Edits to a nanobody designed against a DUF4258 domain-containing protein

The target, a DUF4258 domain-containing protein or one domain of it, has the sequence MKGRESDVKSALESPDEVRQSKTDGAVLLFYKVEALKRWVCAVTKRSDGEGFLITAYPTDAIKEGIKIWPK

The starting nanobody (VHH) has the sequence QVQLVESGGGVVQAGGSLRLSCAASGSSVTYLIMAWYRQAPGNVRRLVAAIYPGVGLRNYEDSVRGRFTISRDNAENTVSLQMNSLKPEDTAIYYCNVNFFDDLTGRLGNSWGQGTQVTVSS

Co-folded model of the target and the binder:
């Protein structure tokens, strides 16, 4: 839990892959490799009024969304 | 904590240009999403443009795409908004925004500048 802030910053600053949500174009997913078959995914949602919402979770798969970076 | 100070607003004729600047202090914002929002009287603040860290992805409100350009300068800890081909409907208070990890709550929140007025006359 204390490492979650660092994981979010790292995933946003130097992701290994970025995907856009198929169901909500305002949502981007930033994947960062942490270890073999382990990633952190930072999820960002841009919105009016209240600014951005950001959360993160560990994952063993990259299955969400459409890859937009790298090409 | 991150403090944000906007500058560059003013009055301009339709078709003209302005460049807004936002200086961040207190902490580095190089790993944060930086954005410009605007608010017309009687309306909610709406996202105008955002620039993501690292890979430099940018997003724009449809009505400003092709006319406005967001950019960041990590060495100067600033974000800028170049506004070209201004229209009267672009009249609003423009706010700089950055998200920020709040050590007290353990959550990401948003920091806002005080706003800078842009008025486009016809």
């Amino acid at each position: 839990m204390k490492g979650r802030e660092s994981d979010v910053k790292s995933a946003l600053e130097s992701p290994d892959e970025v995907r856009q949500s198929k169901t909500d174009g305002a949502v981007l997913l930033f994947y960062k490799v942490e270890a073999l078959k382990r990633w952190v995914c930072a999820v960002t949602k841009r919105s009016d009024g209240e600014g951005f919402l950001i959360t993160a979770y560990p994952t063993d798969a990259i299955k969400e969304g459409i890859k937009i970076w790298p090409k | 904590q991150v403090q944000l100070v906007e500058s560059g607003g003013g009055v301009v004729q339709a078709g003209g240009s302005l460049r807004l600047s936002c200086a961040a202090s207190g902490s580095s914002v190089t790993y944060l999403i930086m954005a410009w929002y605007r608010q017309a009287p009687g309306n909610v603040r709406r996202l105008v443009a955002a620039i993501y860290p690292g890979v430099g992805l940018r997003n724009y409100e449809d009505s400003v795409r092709g006319r406005f350009t967001i950019s960041r300068d990590n060495a100067e800890n600033t974000v800028s908004l170049q506004m070209n081909s201004l229209k009267p409907e672009d009249t609003a208070i423009y706010y700089c925004n950055v998200n920020f990890f709040d050590d007290l709550t353990g959550r990401l929140g948003n920091s806002w500048g005080q706003g800078t007025q842009v008025t486009v006359s016809s």

The site spans a target helix (Glu5 to Glu13), a largely hydrophobic strand surface (including Leu28, Phe30, Phe52 and Ile54) and a loop (Ser47 to Gly51). The binder's CDRs initially cover the helix and strands, while its framework meets the loop. Numbering runs sequentially along each chain and follows no antibody scheme. All structures and binding effects here are model predictions, not experimental findings. The starting design is the first running best.

With threonine in place of Arg58 in CDR2 and tryptophan in place of Phe100 in CDR3, affinity declines in silico. Neither position touches the target steadily, before or after, so the effect is probably indirect. Binder Asn59 loses its hydrogen bond to target Arg46, although binder Asn99 gains one to the backbone of target Phe52.

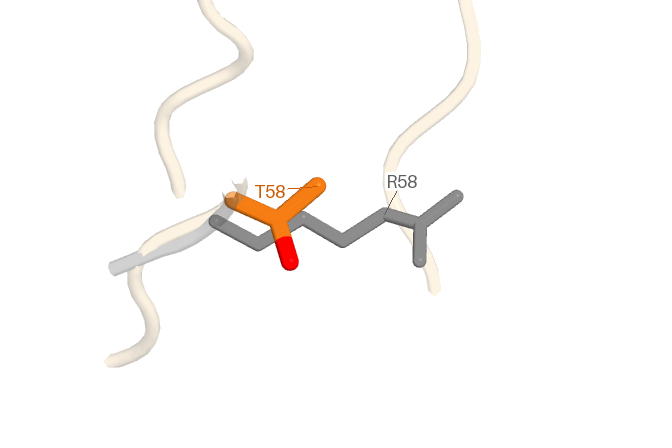
Threonine in place of Arg58, with no target residue near enough to draw; close-ups show old side chains gray, new ones orange and target residues blue. Dashes in these pictures mark polar contacts in a single prediction; the text counts only contacts that most of the models share.

With proline in place of Val55 in CDR2, predicted binding is greatly reduced. The valine packs against target Pro15 and Trp69, whereas the variant cannot be placed reliably on the target. Proline restricts the backbone and removes an amide hydrogen, which may distort this loop.

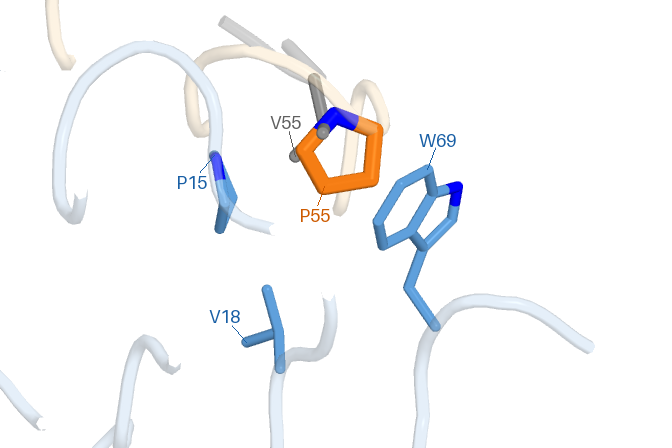
Proline in place of Val55, with target Pro15, Val18 and Trp69.

With serine in place of Val29 in CDR1, computed affinity moves sharply upward, and the variant becomes the running best. Neither residue makes steady contact, but the neighbors rearrange. Binder Tyr31 leaves target Lys9 and Glu13, while binder Thr30, Leu32 and Phe101 gain contacts with target Lys9, Leu12 and Ser6, respectively. The small polar residue may let CDR1 settle differently against the helix.

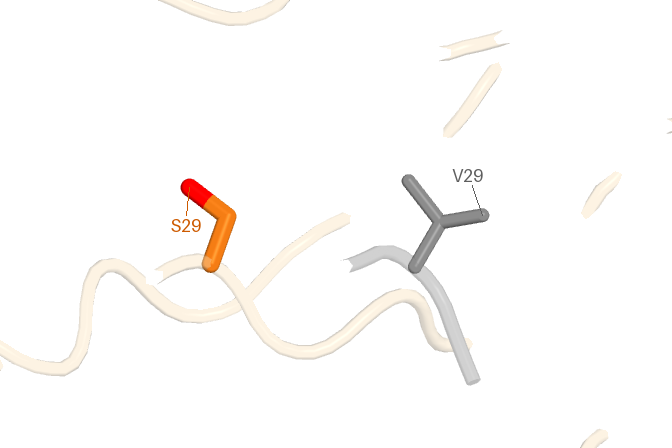
Serine in place of Val29, with the old binder laid onto the new pose and no target residue near enough to draw.

The variant with tryptophan in place of Leu32 in CDR1 and leucine in place of Gly106 in CDR3 is predicted to bind far worse than the running best. The original leucine packs on target Leu12, and the glycine only grazes target Glu5. No dependable pose emerges, and either larger side chain could be crowding the helix.

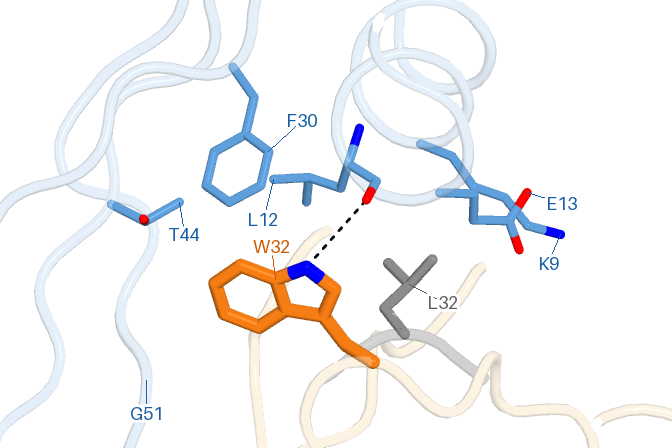
Tryptophan in place of Leu32, with target Lys9, Leu12, Glu13, Phe30, Thr44 and Gly51.

With arginine in place of Tyr52 and alanine in place of Gly54, both in CDR2, the modelled binder grips the target far less tightly. The tyrosine rests on target Leu28, Phe30 and Thr44, and the glycine skims target Leu12 and Glu13. The variant's placement is uncertain. A charge on this mostly hydrophobic patch is a plausible cause, though the edits are not separated.

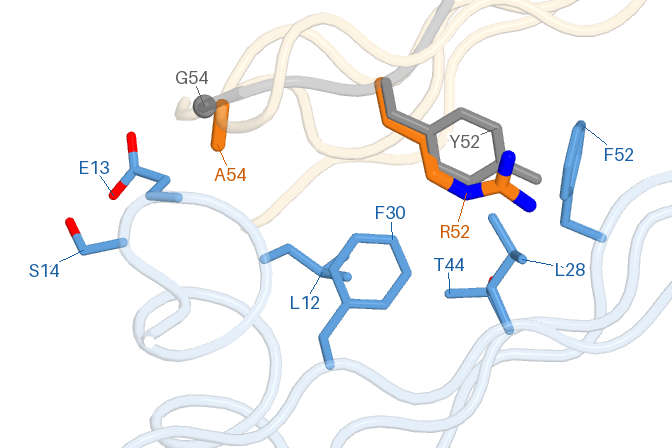
Arginine in place of Tyr52 and alanine in place of Gly54, laid onto the earlier pose, with target Leu12, Glu13, Ser14, Leu28, Phe30, Thr44 and Phe52.

With valine in place of Ile33 in CDR1 and lysine in place of Leu108 in CDR3, affinity falls steeply in silico. The isoleucine contacts target Thr44, Phe52 and Ile54, and the leucine contacts target Glu5 and Val8. No trustworthy pose remains. Shortening one hydrophobic side chain or charging the other could weaken this packing.

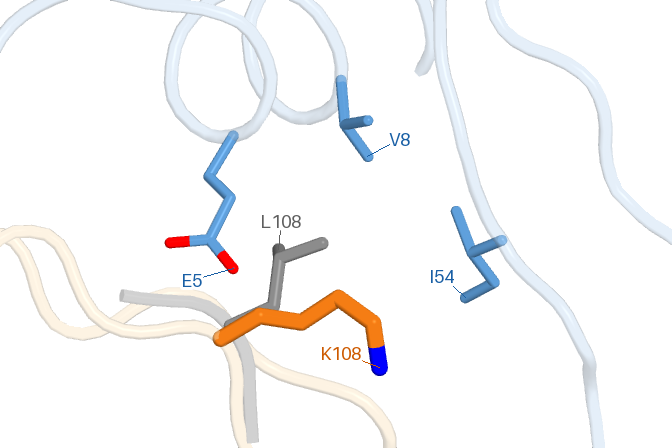
Lysine in place of Leu108, laid onto the earlier pose, with target Glu5, Val8 and Ile54.

With proline in place of Asn59 in CDR2, predicted binding is essentially unchanged, and the edit is not kept. Both residues lie against target Arg46, and binder Tyr52 gains a hydrogen bond to target Thr44. The asparagine's amide appears dispensable.

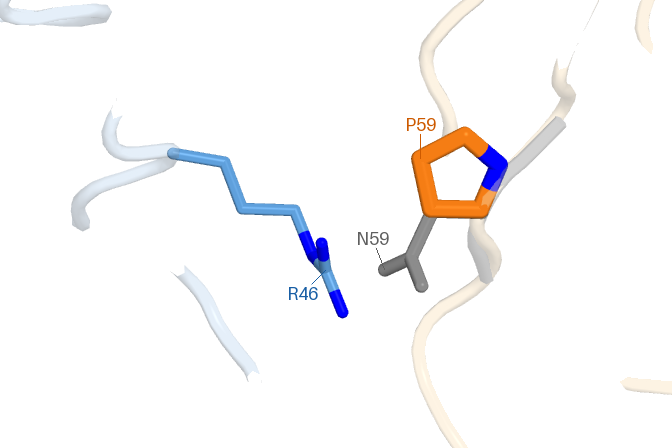
Proline in place of Asn59, with target Arg46.

With tryptophan in place of Phe101 in CDR3, computed affinity moves downward. The larger ring touches the same target residues, Glu5, Ser6 and Lys9, but binder Asp103 loses its salt bridge with that lysine. The added bulk may disturb the charge pair without covering more of the helix.

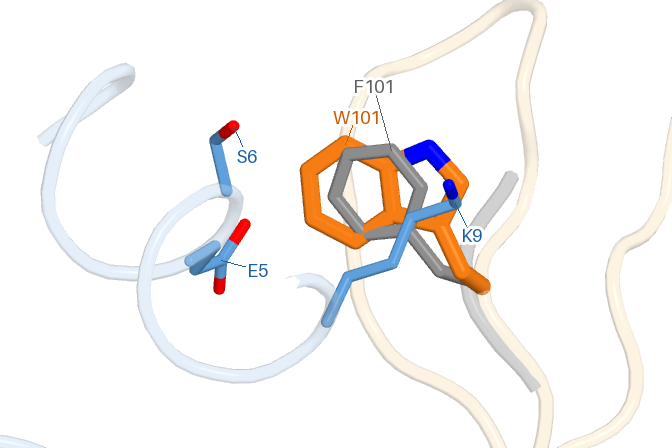
Tryptophan in place of Phe101, with target Glu5, Ser6 and Lys9.

The variant with valine in place of Pro53 and threonine in place of Arg58, both in CDR2, is predicted to bind better and becomes the running best. The proline's contact with target Leu12 disappears, and neither new residue touches the target steadily. Binder Tyr52 regains a contact with target Phe52, and binder Leu57 trades target Phe30 for Ile68, suggesting that the loop resettles. Thr58 also appeared in an earlier, less favorable pair, but neither edit is tested alone.

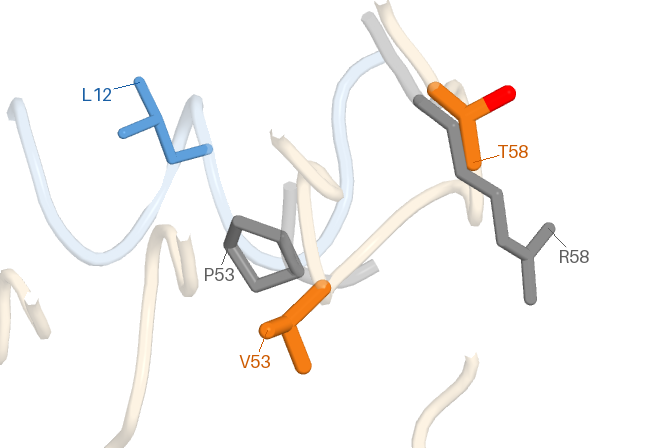
Valine in place of Pro53 and threonine in place of Arg58, with target Leu12.

With tryptophan in place of Ala35 in CDR1, the modelled binder grips less tightly. The alanine scarcely reaches target Phe52, whereas tryptophan packs against it and target Arg46. However, binder Ile33, Leu47 and Tyr52 all lose contact with that phenylalanine, so the new ring seems to displace existing packing.

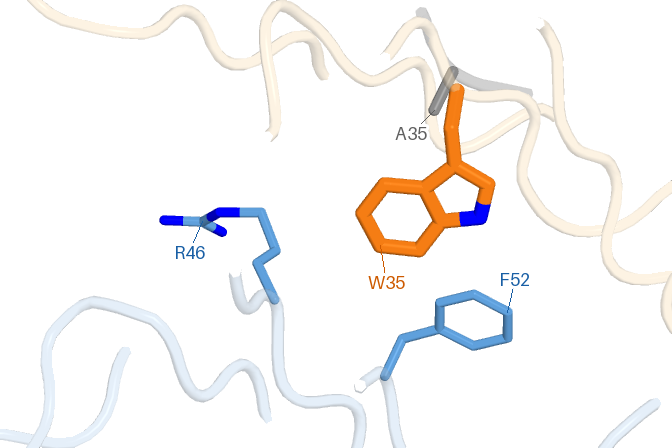
Tryptophan in place of Ala35, with target Arg46 and Phe52.

With histidine in place of Ile33 and tryptophan in place of Leu108, affinity declines markedly in silico. The histidine keeps target Phe52, leaves Thr44 and hydrogen-bonds to target Arg46. The tryptophan keeps target Val8 and exchanges Glu5 for Leu12 and Ile54. Meanwhile, binder Tyr37 and Leu47 lose their hydrogen bonds to target Ser47 and Asp48. The new contacts may come at the cost of the framework's hold on the target loop.

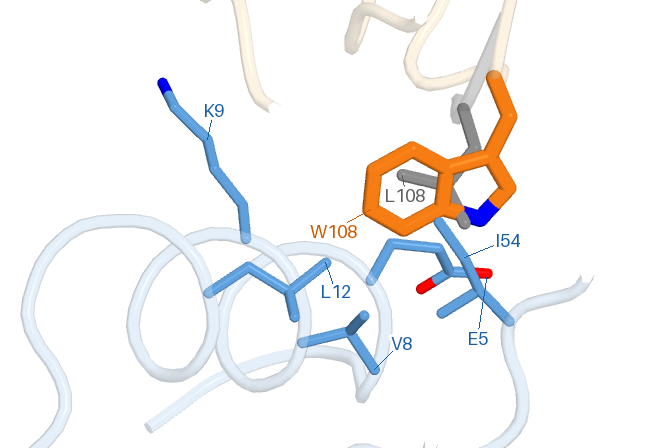
Tryptophan in place of Leu108, with target Glu5, Val8, Lys9, Leu12 and Ile54.

With methionine in place of Leu32 and phenylalanine in place of Asn99 in CDR3, predicted binding is much reduced. Methionine preserves the contacts with target Lys9 and Leu12, and phenylalanine adds target Leu12 to the asparagine's contact with Ile54. Yet binder Tyr37 lets go of target Ser47 and Gly51, and binder Arg46 stops packing on target Asp48. Again, extra bulk may pull the framework away from the loop.

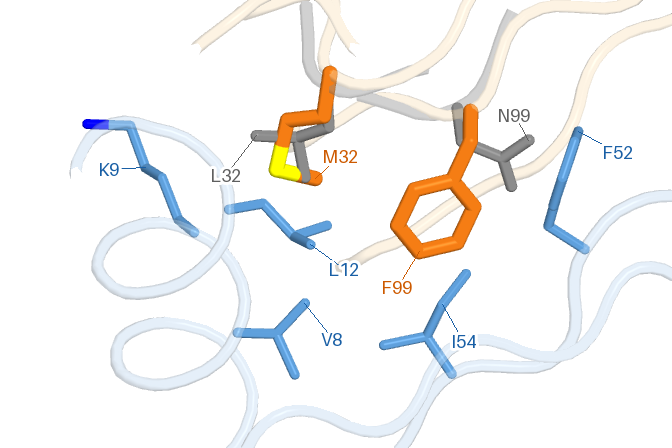
Methionine in place of Leu32 and phenylalanine in place of Asn99, with target Val8, Lys9, Leu12, Phe52 and Ile54.

With threonine in place of Val55 and alanine in place of Gly106, computed affinity hardly moves, and neither edit is kept. Threonine, branched like valine, still packs on target Pro15 and Trp69, while alanine, like glycine, only brushes target Glu5. Near-matches in size appear to be tolerated.

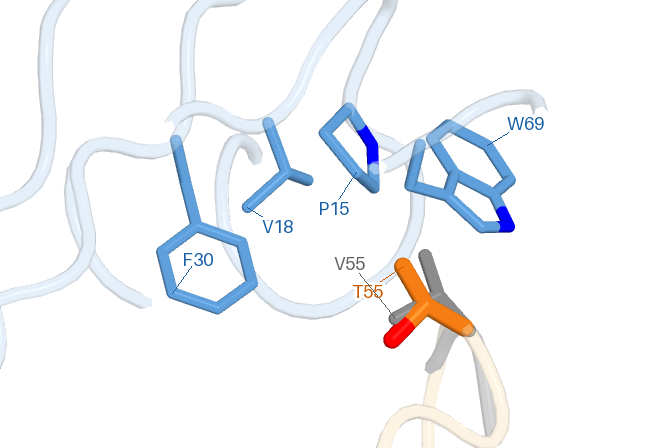
Threonine in place of Val55, with target Pro15, Val18, Phe30 and Trp69.

The variant with leucine in place of Tyr52 is predicted to bind worse than the running best. The tyrosine spans target Leu28, Phe30 and Phe52, but leucine reaches only Phe30, and binder Leu57 loses target Val18. Hydrophobicity alone seems insufficient without the breadth of the aromatic ring.

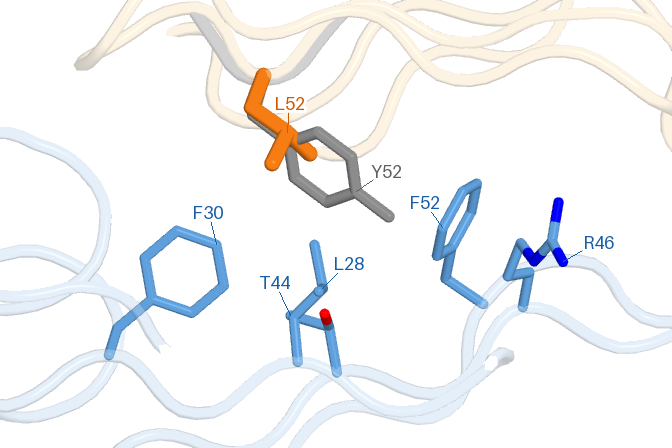
Leucine in place of Tyr52, with target Leu28, Phe30, Thr44, Arg46 and Phe52.

With arginine in place of Tyr52 and leucine in place of Asn97 in CDR3, the modelled binder grips far less tightly. The tyrosine's packing and the asparagine's marginal contact with target Phe52 give way to an unreliable pose. Both Arg52 variants behave this way, which casts suspicion on the charge without isolating it.

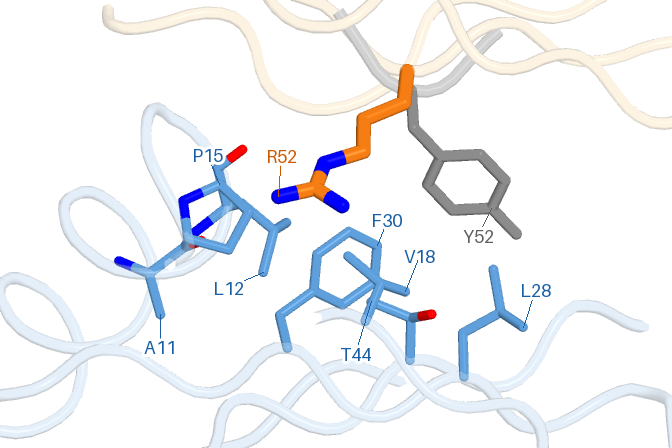
Arginine in place of Tyr52, laid onto the earlier pose, with target Ala11, Leu12, Pro15, Val18, Leu28, Phe30 and Thr44.

With serine in place of Gly54 and threonine in place of Asn59, affinity in silico is on par with the running best, and neither edit is kept. Where glycine barely made contact, serine hydrogen-bonds to the backbone of target Leu12 and packs on Glu13. Threonine stays against target Arg46 but lacks the asparagine's hydrogen bond. The gains and losses may offset each other.

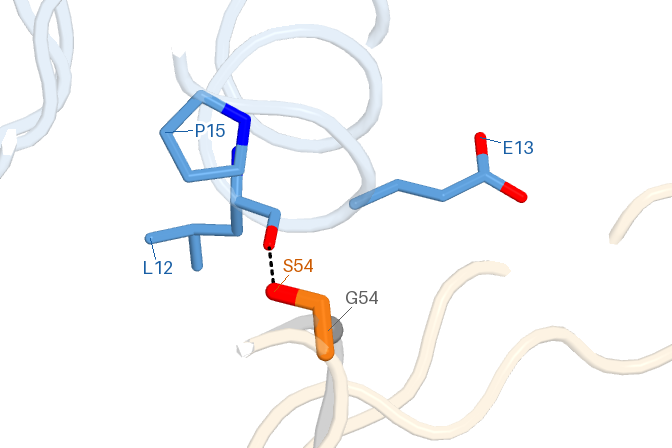
Serine in place of Gly54, with target Leu12, Glu13 and Pro15.

With valine in place of Phe101, predicted binding is about the same, and the edit is not kept. Valine retains target Lys9 but gives up Glu5 and Ser6, while binder Ile33 gains contact with target Ile54. The ring's wider coverage of these polar residues apparently contributes little.

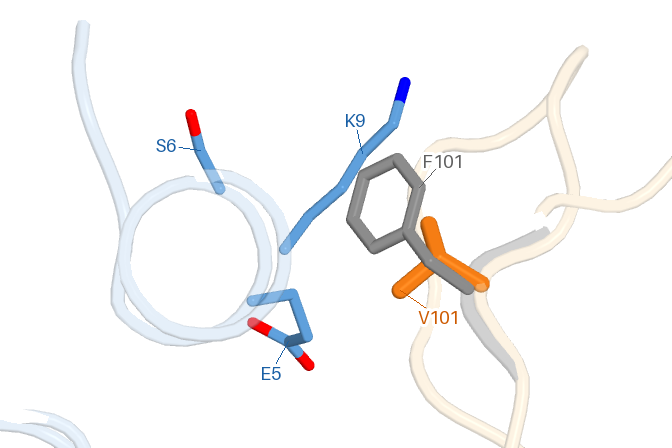
Valine in place of Phe101, with target Glu5, Ser6 and Lys9.

The best design overall carries Ser29, Val53 and Thr58. It has a confidently modelled interface and is predicted to bind far better than the start. Its sequence is QVQLVESGGGVVQAGGSLRLSCAASGSSSTYLIMAWYRQAPGNVRRLVAAIYVGVGLTNYEDSVRGRFTISRDNAENTVSLQMNSLKPEDTAIYYCNVNFFDDLTGRLGNSWGQGTQVTVSS

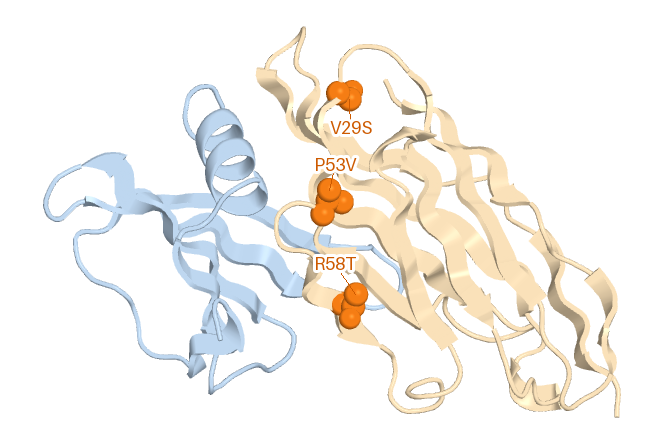
The final complex, with the target pale blue, the binder pale orange and side chains that differ from the start as orange spheres.

The predictions favor a binder that covers the target's strands with well-fitted hydrophobic side chains. An aromatic residue at binder position 52 spans target Leu28, Phe30 and Phe52, supported by Ile33 on target Thr44 and Phe52. A small branched residue at binder position 55 suits target Pro15 and Trp69. Against the helix, the favored design uses medium-sized aliphatic residues at 32 and 108, phenylalanine or valine at 101, and Asp103 paired with target Lys9. Its unedited framework residues Tyr37, Arg45, Arg46 and Leu47 hold the target loop through hydrogen bonds and a salt bridge to target Asp48.

The predicted gains come from positions that end up without steady target contact, most clearly serine at binder position 29, so residues that may shape the CDRs deserve attention. The predictions disfavor proline at 55, leucine at 52 and tryptophan at 35 or 101. Less certainly, since the edits came in pairs, they also argue against positive charge at 52 or 108 and against added bulk that gains local contacts while loosening the framework's hold on the target loop.